Scientist: The surface this antibody Fv covers is a patch of loops and flanking helices on methylmalonyl-CoA epimerase from Thermaceae.

The target sequence is MRLHHVGIAVEDLEEAKARYLLLGFSPLAEGEVAAQGVRVAMLRGEGETLLELLAPLGPDTPVGRFLERRGPGLHHLAFATGQIEEDLARLKAEGAKLIDEVPRPGFGGHRVAFLHPAFGLGVLWELVEA

The starting heavy and light variable domains are VH: QVQLVQSGAEVKKPGSSVKVSCKASGGTSSTIDMSWVRQAPGQGLEWMGSIDTEYDARNYAQKFQGRVTITADESTSTAYMELSSLRSEDTAVYYCARNYELRKDHWGQGTLVTVSS VL: DIQMTQSPSSVSASVGDRVTITCRASQGIANVLNWYQQKPGKAPKLLIYAASSLQSGVPSRFSGSGSGTDFTLTISSLQPEDFATYYCQQQVFLDTFGQGTKVEIK

Predicted structure:
């Protein structure tokens, strides 16, 4: 799998966008993912890996709870797959702790599934069907 | 100072269910990340499953899939483990253990469940 | 599921002895290996996490080493309170305990 994007939890999406624009990143897309309770801004720099800025739509959301506990910062790594159901089943059989047992809607209409950070050695892993 | 206090010992008949509680106090987080681990008399430790309310995630050992249900209530800081279709080999001490940064840093006192006819 | 194999199953030792317990994982788990002590009728207690990091309040006579698949717990000078059963444990691939090593008085 290739590294698709790095997810970054932020409190204020517009302020965060402005900060990353100073490093030469530019906006690709923005929108809400209601199923995840987030507003997302995808940013592109010079490489193929994207930045995904995540602002919570409310405090009682996964990113809202992350911000309450840890503050703004690195949230997850996302890995691109063409076979999300097959890869998720294989990782489960190998003993991965799952957050999502079945894929769910992600940003831009892509299906996603999260693995529990215990399997990622403390890092939240996302599979993105791309 | 985190403390985990479990419900009292239970005696059950084969075929019934048991639900053990584990109340956390002294923690800093509203979320619950808890494993359930059992130990049969004279035997080692056996992981049954876990819940992490931060991610709404539940995971179970294959041996217990379909018989164990792990739940939590953040408002009372309490985790629950329910084991159904009890057999005599389910006689064990059942522990809750808090998961913290890839380790089990605090354990409940244990709950003895005895399954006998 | 990943298997965790401890060796030996039991150790007969005297106060002051150096005790070494090994744990082998059936797959690589990096340094994500924990050690627990359990006395009869008591809950397990965390001793070592991340293979070599000492849990707060644990005496410095306990030490851990290893990475990948092979890990060691060492008690440099056994004390009377150290007679117990010791378990290794991983939680990278779900969660698995070793079978335990009982440290007994000689």
């Amino acid at each position: 799998m290739r590294l698709h994007h790095v997810g970054i939890a932020v409190e204020d999406l517009e302020e965060a966008k402005a900060r990353y624009l100073l490093l030469g990143f530019s906006p690709l897309a923005e929108g809400e993912v209601a199923a995840q309770g987030v507003r997302v801004a995808m940013l592109r720099g010079e490489g193929e890996t994207l930045l995904e800025l995540l602002a919570p739509l409310g405090p009682d959301t996964p990113v809202g709870r992350f911000l309450e506990r840890r503050g703004p910062g690195l949230h997850h790594l996302a890995f691109a797959t063409g076979q999300i159901e097959e890869d998720l089943a294989r990782l489960k059989a190998e003993g991965a702790k799952l957050i999502d047992e079945v894929p769910r809607p992600g940003f831009g209409g892509h299906r996603v599934a999260f693995l529990h950070p215990a399997f990622g050695l403390g890092v939240l892993w996302e599979l993105v069907e791309a | 100072q985190v403390q985990l206090v479990q419900s009292g010992a239970e005696v059950k008949k084969p075929g019934s269910s048991v639900k053990v509680s584990c109340k956390a106090s002294g923690g800093t987080s509203s979320t619950i990340d808890m494993s359930w681990v059992r130990q049969a008399p004279g035997q080692g430790l056996e992981w049954m499953g876990s819940i992490d309310t931060e991610y709404d995630a539940r995971n179970y050992a294959q041996k217990f899939q379909g018989r164990v249900t792990i739940t939590a209530d953040e408002s009372t800081s309490t985790a629950y483990m329910e084991l159904s279709s009890l057999r005599s080999e389910d006689t064990a001490v059942y522990y809750c253990a808090r998961n913290y940064e890839l380790r089990k840093d605090h354990w409940g006192q244990g709950t003895l469940v005895t399954v006998s006819s | 599921d990943i298997q965790m194999t401890q060796s030996p199953s039991s150790v007969s030792a005297s106060v002051g002895d150096r005790v070494t317990i090994t744990c082998r994982a059936s797959q690589g788990i990096a340094n994500v290996l924990n050690w627990y002590q359990q006395k009869p009728g008591k809950a397990p207690k965390l001793l070592i996490y991340a293979a070599s990091s000492l849990q707060s309040g644990v005496p410095s006579r306990f030490s851990g080493s290893g990475s990948g698949t092979d890990f060691t717990l060492t008690i440099s000078s056994l004390q009377p309170e150290d007679f117990a059963t010791y378990y290794c444990q991983q939680q990278v691939f779900l969660d698995t305990f070793g079978q335990g090593t009982k440290v007994e008085i000689k």

Numbering runs sequentially along each chain. What sits where?

Colleague: Every structure and binding effect here is computed, not measured. The heavy chain meets the target's helical Arg65 and Arg69 and the loop region around Ile99 and His116. The light chain's CDR-L3 covers the target's Gly95, Lys97, Phe119 and Leu121. Each round is compared with the best design so far, the parent sequence.

Scientist: If heavy Y55T with light D95T were built, would it beat the parent sequence?

Colleague: Probably not; it is predicted to fall far short. Heavy Tyr55, in CDR-H2, lies against the target's Ile99, His116, Pro117 and Leu124, while light Asp95 has no stable contact. The variant has no reliable pose. Threonine is probably too small to replace the ring, though either mutation could contribute.

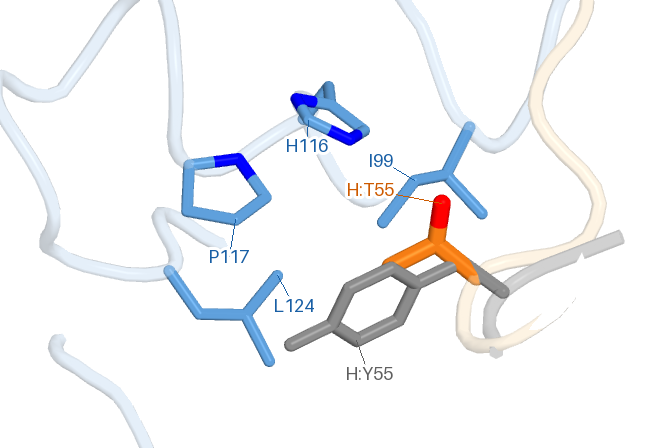
Heavy Y55T, laid onto the parent's pose, near target Ile99, His116, Pro117 and Leu124, with the old side chain gray, the new orange and the target blue. In every panel, a dashed line is a polar contact in that particular model; some don't hold up in repeat predictions, and the text doesn't count them.

Scientist: Would heavy T53L with light F93Y disrupt binding?

Colleague: No, it enhances predicted binding, and both mutations carry forward. Heavy position 53 makes no lasting contact either way. Light Tyr93 keeps phenylalanine's packing against target Phe119 and also reaches Glu94 and Gly95. Target Lys97 loses its packing with light Leu94 but gains a backbone hydrogen bond from light Gln91 and a salt bridge with light Asp95. That suggests a better-seated CDR-L3, although neither mutation is tested alone.

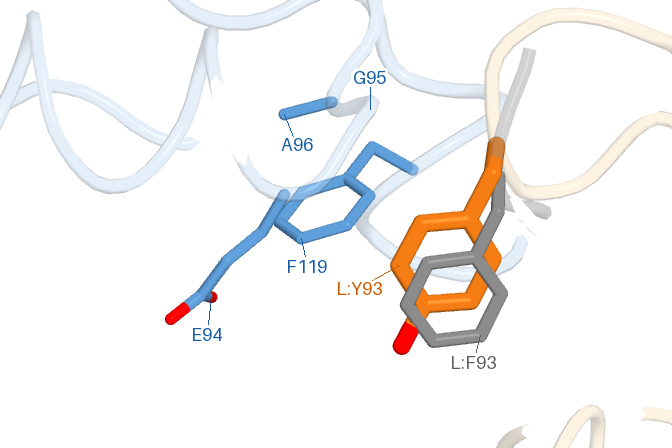
Light F93Y beside target Glu94, Gly95 and Phe119.

Scientist: Is heavy Y55E/L102T predicted to bind less well than the parent sequence?

Colleague: Yes, much weaker binding is predicted, and no dependable pose emerges. Heavy Tyr55 covers target Ile99, Pro117 and Leu124, and heavy Leu102, in CDR-H3, rests on target Ala118. Both replacements are more polar, and a glutamate against that largely nonpolar patch is plausibly costly.

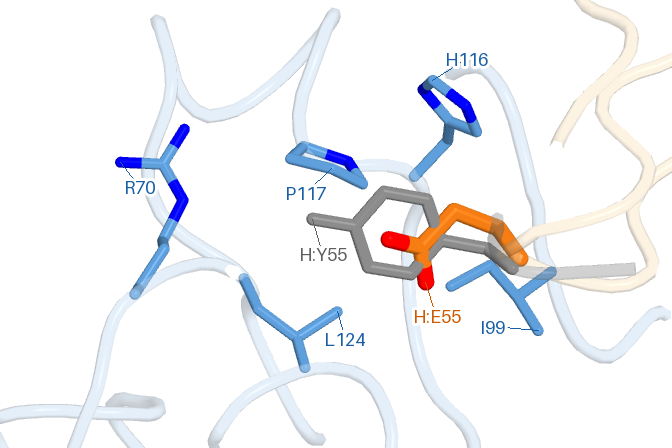
Heavy Y55E with target Ile99, His116, Pro117 and Leu124.

Scientist: Would light Q91D/Y93E outdo the parent sequence?

Colleague: Probably not; it is predicted to bind less well, in a different pose. Light Asp91 forms a salt bridge with target Lys97 in place of the backbone hydrogen bond. Light Glu93 gives up the ring's contacts and pairs with target Lys92, but also sits near the like charge of Glu101. The new salt bridges apparently don't repay those costs.

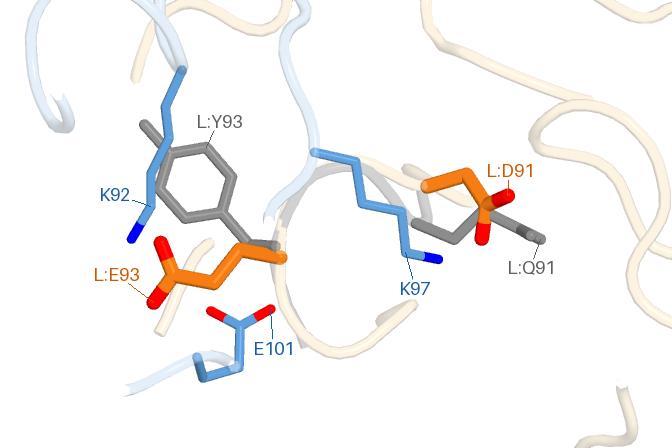
Light Q91D/Y93E near target Lys92, Lys97 and Glu101, with the old binder laid onto the new pose.

Scientist: Does heavy T28S with light Y93R disrupt binding?

Colleague: Yes, predicted binding drops. Heavy position 28, in CDR-H1, has no stable contact before or after. Light Arg93 still meets target Phe119, and adds a salt bridge and a backbone hydrogen bond to Glu94. But it leaves Gly95, and target Lys97 loses its bonds to light Gln91 and Asp95, regaining only packing from light Leu94. That looks like a poor trade.

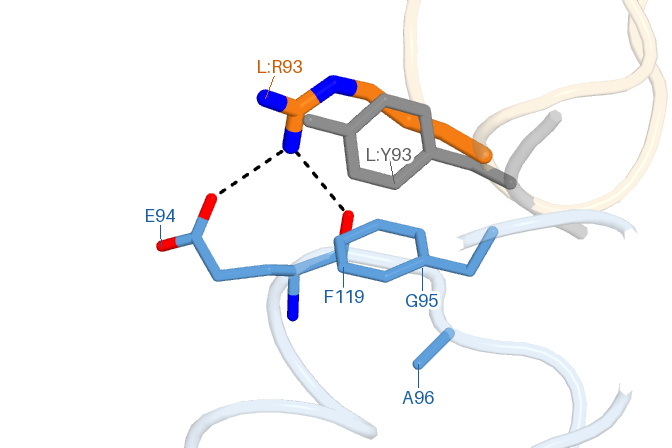
Light Y93R beside target Glu94, Gly95 and Phe119.

Scientist: Is heavy R58P with light Y93L expected to bind less well?

Colleague: Yes, it is expected to bind far less well, and the modelled pose is uncertain. Heavy Arg58 only grazes target Glu101, but proline could distort CDR-H2. Leucine at light 93 is hydrophobic, yet lacks the flat ring that spans target Glu94, Gly95 and Phe119. Either could be responsible.

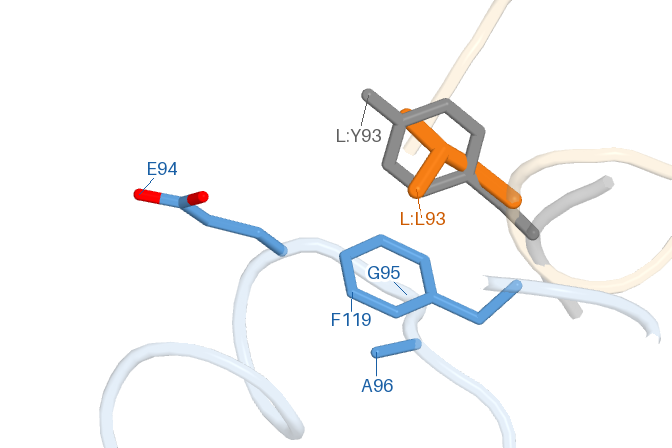
Light Y93L with target Glu94, Gly95 and Phe119.

Scientist: Would a variant with heavy T31S and light L94P beat the parent sequence?

Colleague: Probably not; it is predicted to fall short. Heavy Thr31 leans on target Arg69, which serine hardly reaches. Light Leu94 lies against target Gly95 and shares a backbone-to-backbone hydrogen bond with it. Proline has no amide hydrogen to donate; the bond disappears, and it only brushes Gly95 and Lys97.

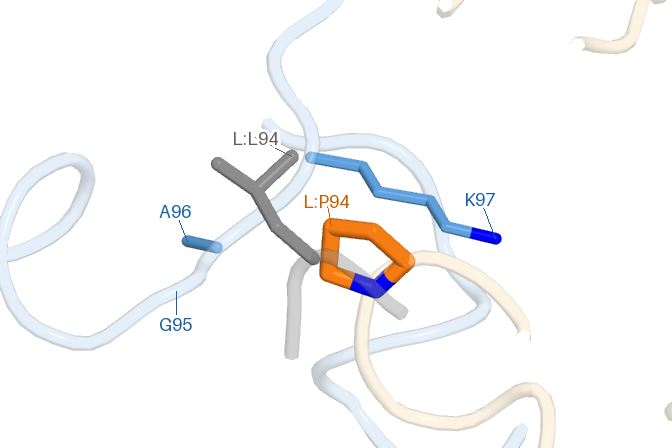
Light L94P next to target Gly95, Ala96 and Lys97.

Scientist: Would heavy D52H/E54A disrupt binding?

Colleague: Yes, severely in the prediction, leaving no trustworthy pose. Heavy Asp52 touches and hydrogen-bonds to target His116, while heavy Glu54 forms salt bridges with target Arg69 and Arg70. Histidine may crowd His116, and alanine cannot pair with arginine, but the two effects can't be separated.

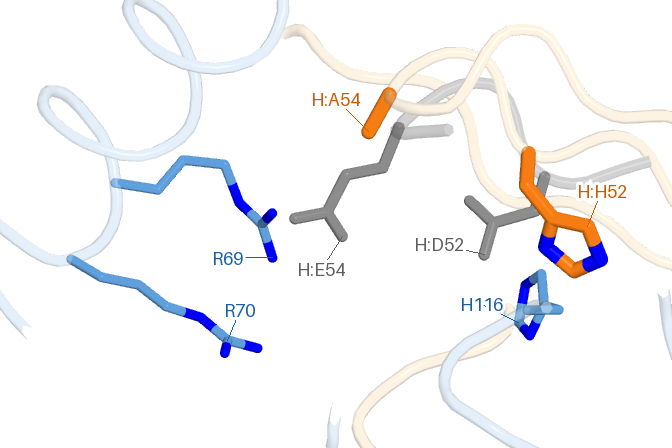
Heavy D52H/E54A with target Arg69, Arg70 and His116.

Scientist: Is weaker binding predicted for light V92Y/Y93K?

Colleague: Yes, a large loss is predicted. Light Tyr92 meets target Leu121 just as valine does, with no new partner for its bulk. Light Lys93 retains target Gly95 and Phe119 but loses Glu94. Light Gln91 and Asp95 again release target Lys97, so the loop may sit less well as a whole.

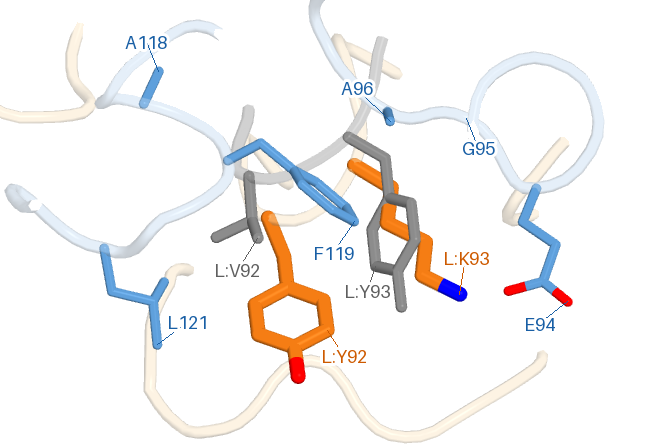
Light V92Y/Y93K near target Glu94, Gly95, Phe119 and Leu121.

Scientist: If heavy S29T with light V92L were built, would it beat the parent sequence?

Colleague: Most likely, yes; predicted binding improves, and both mutations are kept. Heavy position 29 makes no stable contact in either form. Light Val92 reaches only target Leu121, whereas the longer leucine also reaches Phe119. Fuller coverage of that hydrophobic pair is the likeliest explanation.

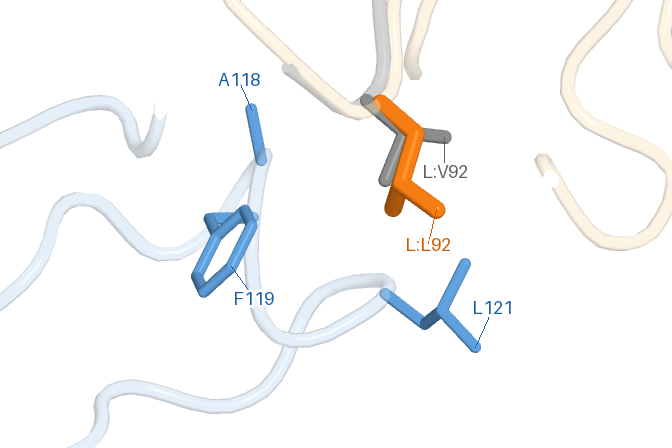
Light V92L beside target Ala118, Phe119 and Leu121.

Scientist: Would heavy E54Y/L102D disrupt binding?

Colleague: No, it enhances predicted binding, giving a new parent sequence. Heavy position 54 trades its salt bridges with target Arg69 and Arg70 for a ring lying against Arg69, and heavy Tyr55 regains contact with target His116. Heavy Asp102 only skims target Ala118, where leucine covered Ala118 and Leu121. Aromatic rings pair well with arginine, so the CDR-H2 gains may outweigh that loss.

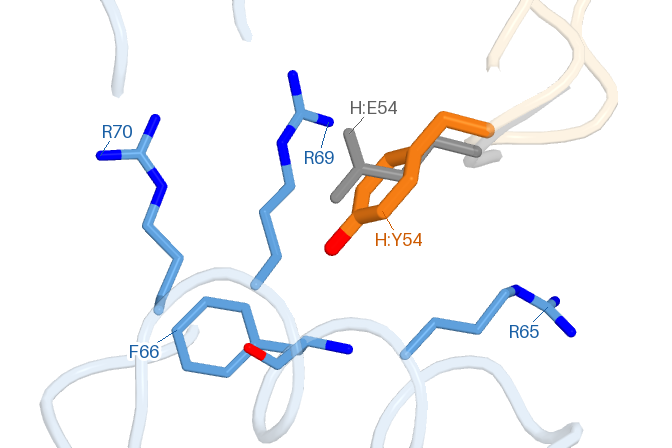
Heavy E54Y near target Phe66, Arg69 and Arg70.

Scientist: Is light L92H/Y93F expected to bind less well?

Colleague: Yes, much weaker binding is predicted. Light His92 keeps target Leu121 but loses Phe119. Light Phe93 meets target Gly95 and Phe119, as tyrosine now does. The visible loss points to the more polar histidine, though the missing hydroxyl could matter too, and the contacts hardly explain so large a drop.

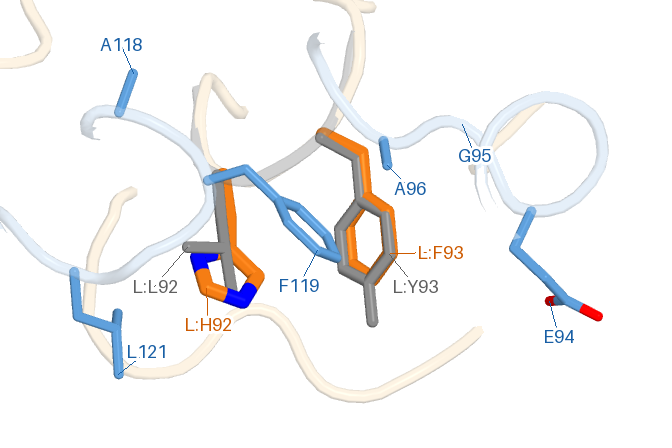
Light L92H/Y93F near target Gly95, Phe119 and Leu121.

Scientist: Would heavy N59D with light Y93N outdo the parent sequence?

Colleague: Probably not; it is predicted to fall far short, without a settled pose. Heavy Asn59 rests on target Lys97 and hydrogen-bonds to the backbone of Leu98; aspartate's side chain cannot serve as a donor. Asparagine at light 93 offers little surface for target Gly95 and Phe119. Both halves of the interface may suffer.

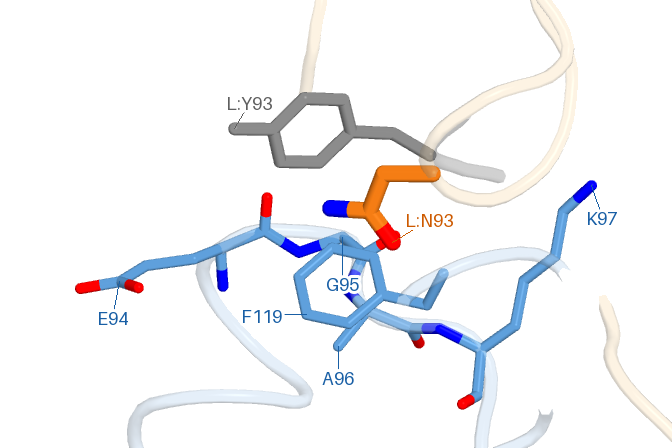
Light Y93N, laid onto the parent's pose, near target Gly95, Lys97 and Phe119.

Scientist: Does heavy D52S with light A30F disrupt binding?

Colleague: Yes, predicted binding falls sharply. Heavy Ser52 loses aspartate's hydrogen bond and packing with target His116, and heavy Tyr55 slips off His116 too. Light Ala30, in CDR-L1, grazes target Leu121; phenylalanine finds no stable contact, and light Leu92 loses Leu121. Heavy Tyr54 and Tyr55 pick up target Phe66 and Leu124 respectively, apparently without compensating.

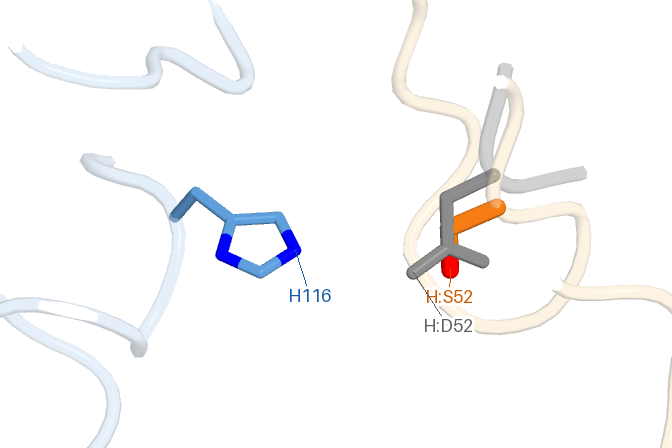
Heavy D52S beside target His116.

Scientist: Is weaker binding predicted for heavy Y55V with light L92R?

Colleague: Yes, far weaker binding is predicted, with no credible pose. Valine is probably too short to cover target Ile99, His116 and Pro117 as heavy Tyr55 does. Arginine brings a charge where light Leu92 meets the hydrophobic target residues Phe119 and Leu121.

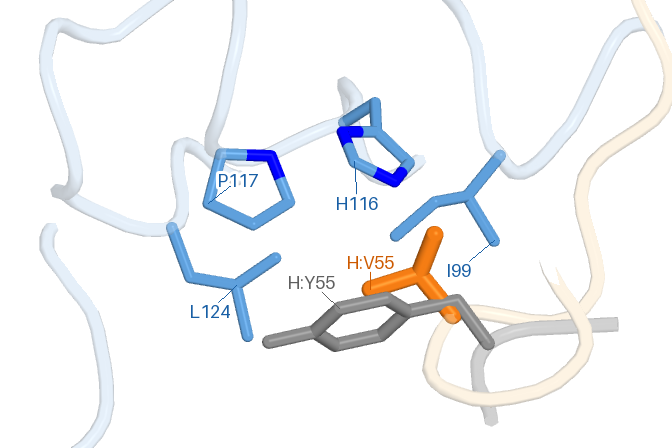
Heavy Y55V, laid onto the parent's pose, near target Ile99, His116 and Pro117.

Scientist: If heavy Y54R/D102Y were built, would it beat the parent sequence?

Colleague: Probably not; its predicted binding is far weaker. Heavy Arg54 loses the ring's contact with target Arg69, perhaps through charge repulsion. Heavy Tyr102 does more than aspartate, resting on target Ala118 and hydrogen-bonding to the backbones of Ala118 and Gly122, but light Leu92 loses target Phe119. Extra contacts in one place don't guarantee a better interface.

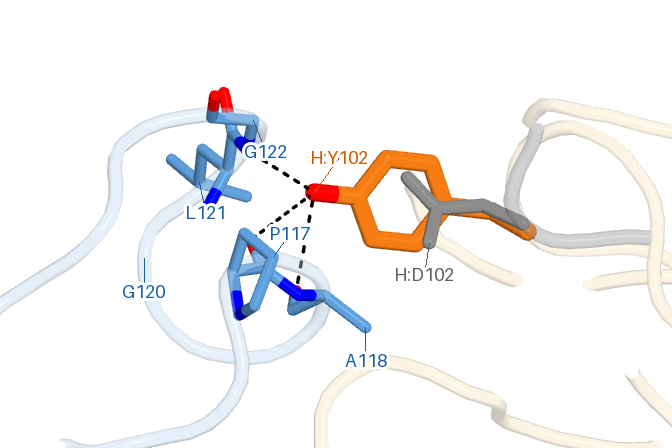
Heavy D102Y near target Ala118, Leu121 and Gly122.

Scientist: Which design comes out best overall?

Colleague: The one carrying heavy S29T/T53L/E54Y/L102D and light V92L/F93Y. It is predicted to bind far better than the starting design, with a confidently modelled interface.

Its sequences are VH: QVQLVQSGAEVKKPGSSVKVSCKASGGTTSTIDMSWVRQAPGQGLEWMGSIDLYYDARNYAQKFQGRVTITADESTSTAYMELSSLRSEDTAVYYCARNYEDRKDHWGQGTLVTVSS VL: DIQMTQSPSSVSASVGDRVTITCRASQGIANVLNWYQQKPGKAPKLLIYAASSLQSGVPSRFSGSGSGTDFTLTISSLQPEDFATYYCQQQLYLDTFGQGTKVEIK

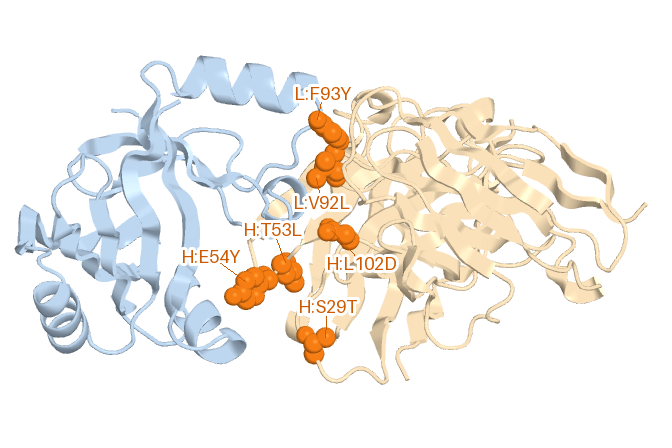
The final complex, with the target pale blue, the binder pale orange and the side chains that differ from the start as orange spheres.

Scientist: What does this target want from a binder?

Colleague: Mutations come in pairs, so individual preferences are inferences. On the heavy chain, the predictions favor Tyr55 over target Ile99, His116 and Pro117, with small Ala57 also against Ile99. They favor Asp52 hydrogen-bonding to target His116, Asn59 to the Leu98 backbone, and an aromatic ring at 54 against Arg69. Heavy 102 seems to need little contact.

On the light chain, they favor aliphatic Leu92 against target Phe119 and Leu121, and Tyr93 across Gly95 and Phe119. Light Leu94 supplies a backbone hydrogen bond to target Gly95, while light Gln91 and Asp95 hold target Lys97.

They disfavor smaller side chains at heavy 55, replacing heavy Asp52, positive charge at heavy 54, proline at light 94, and charged or smaller polar residues at light 92 and 93, even when a new salt bridge forms.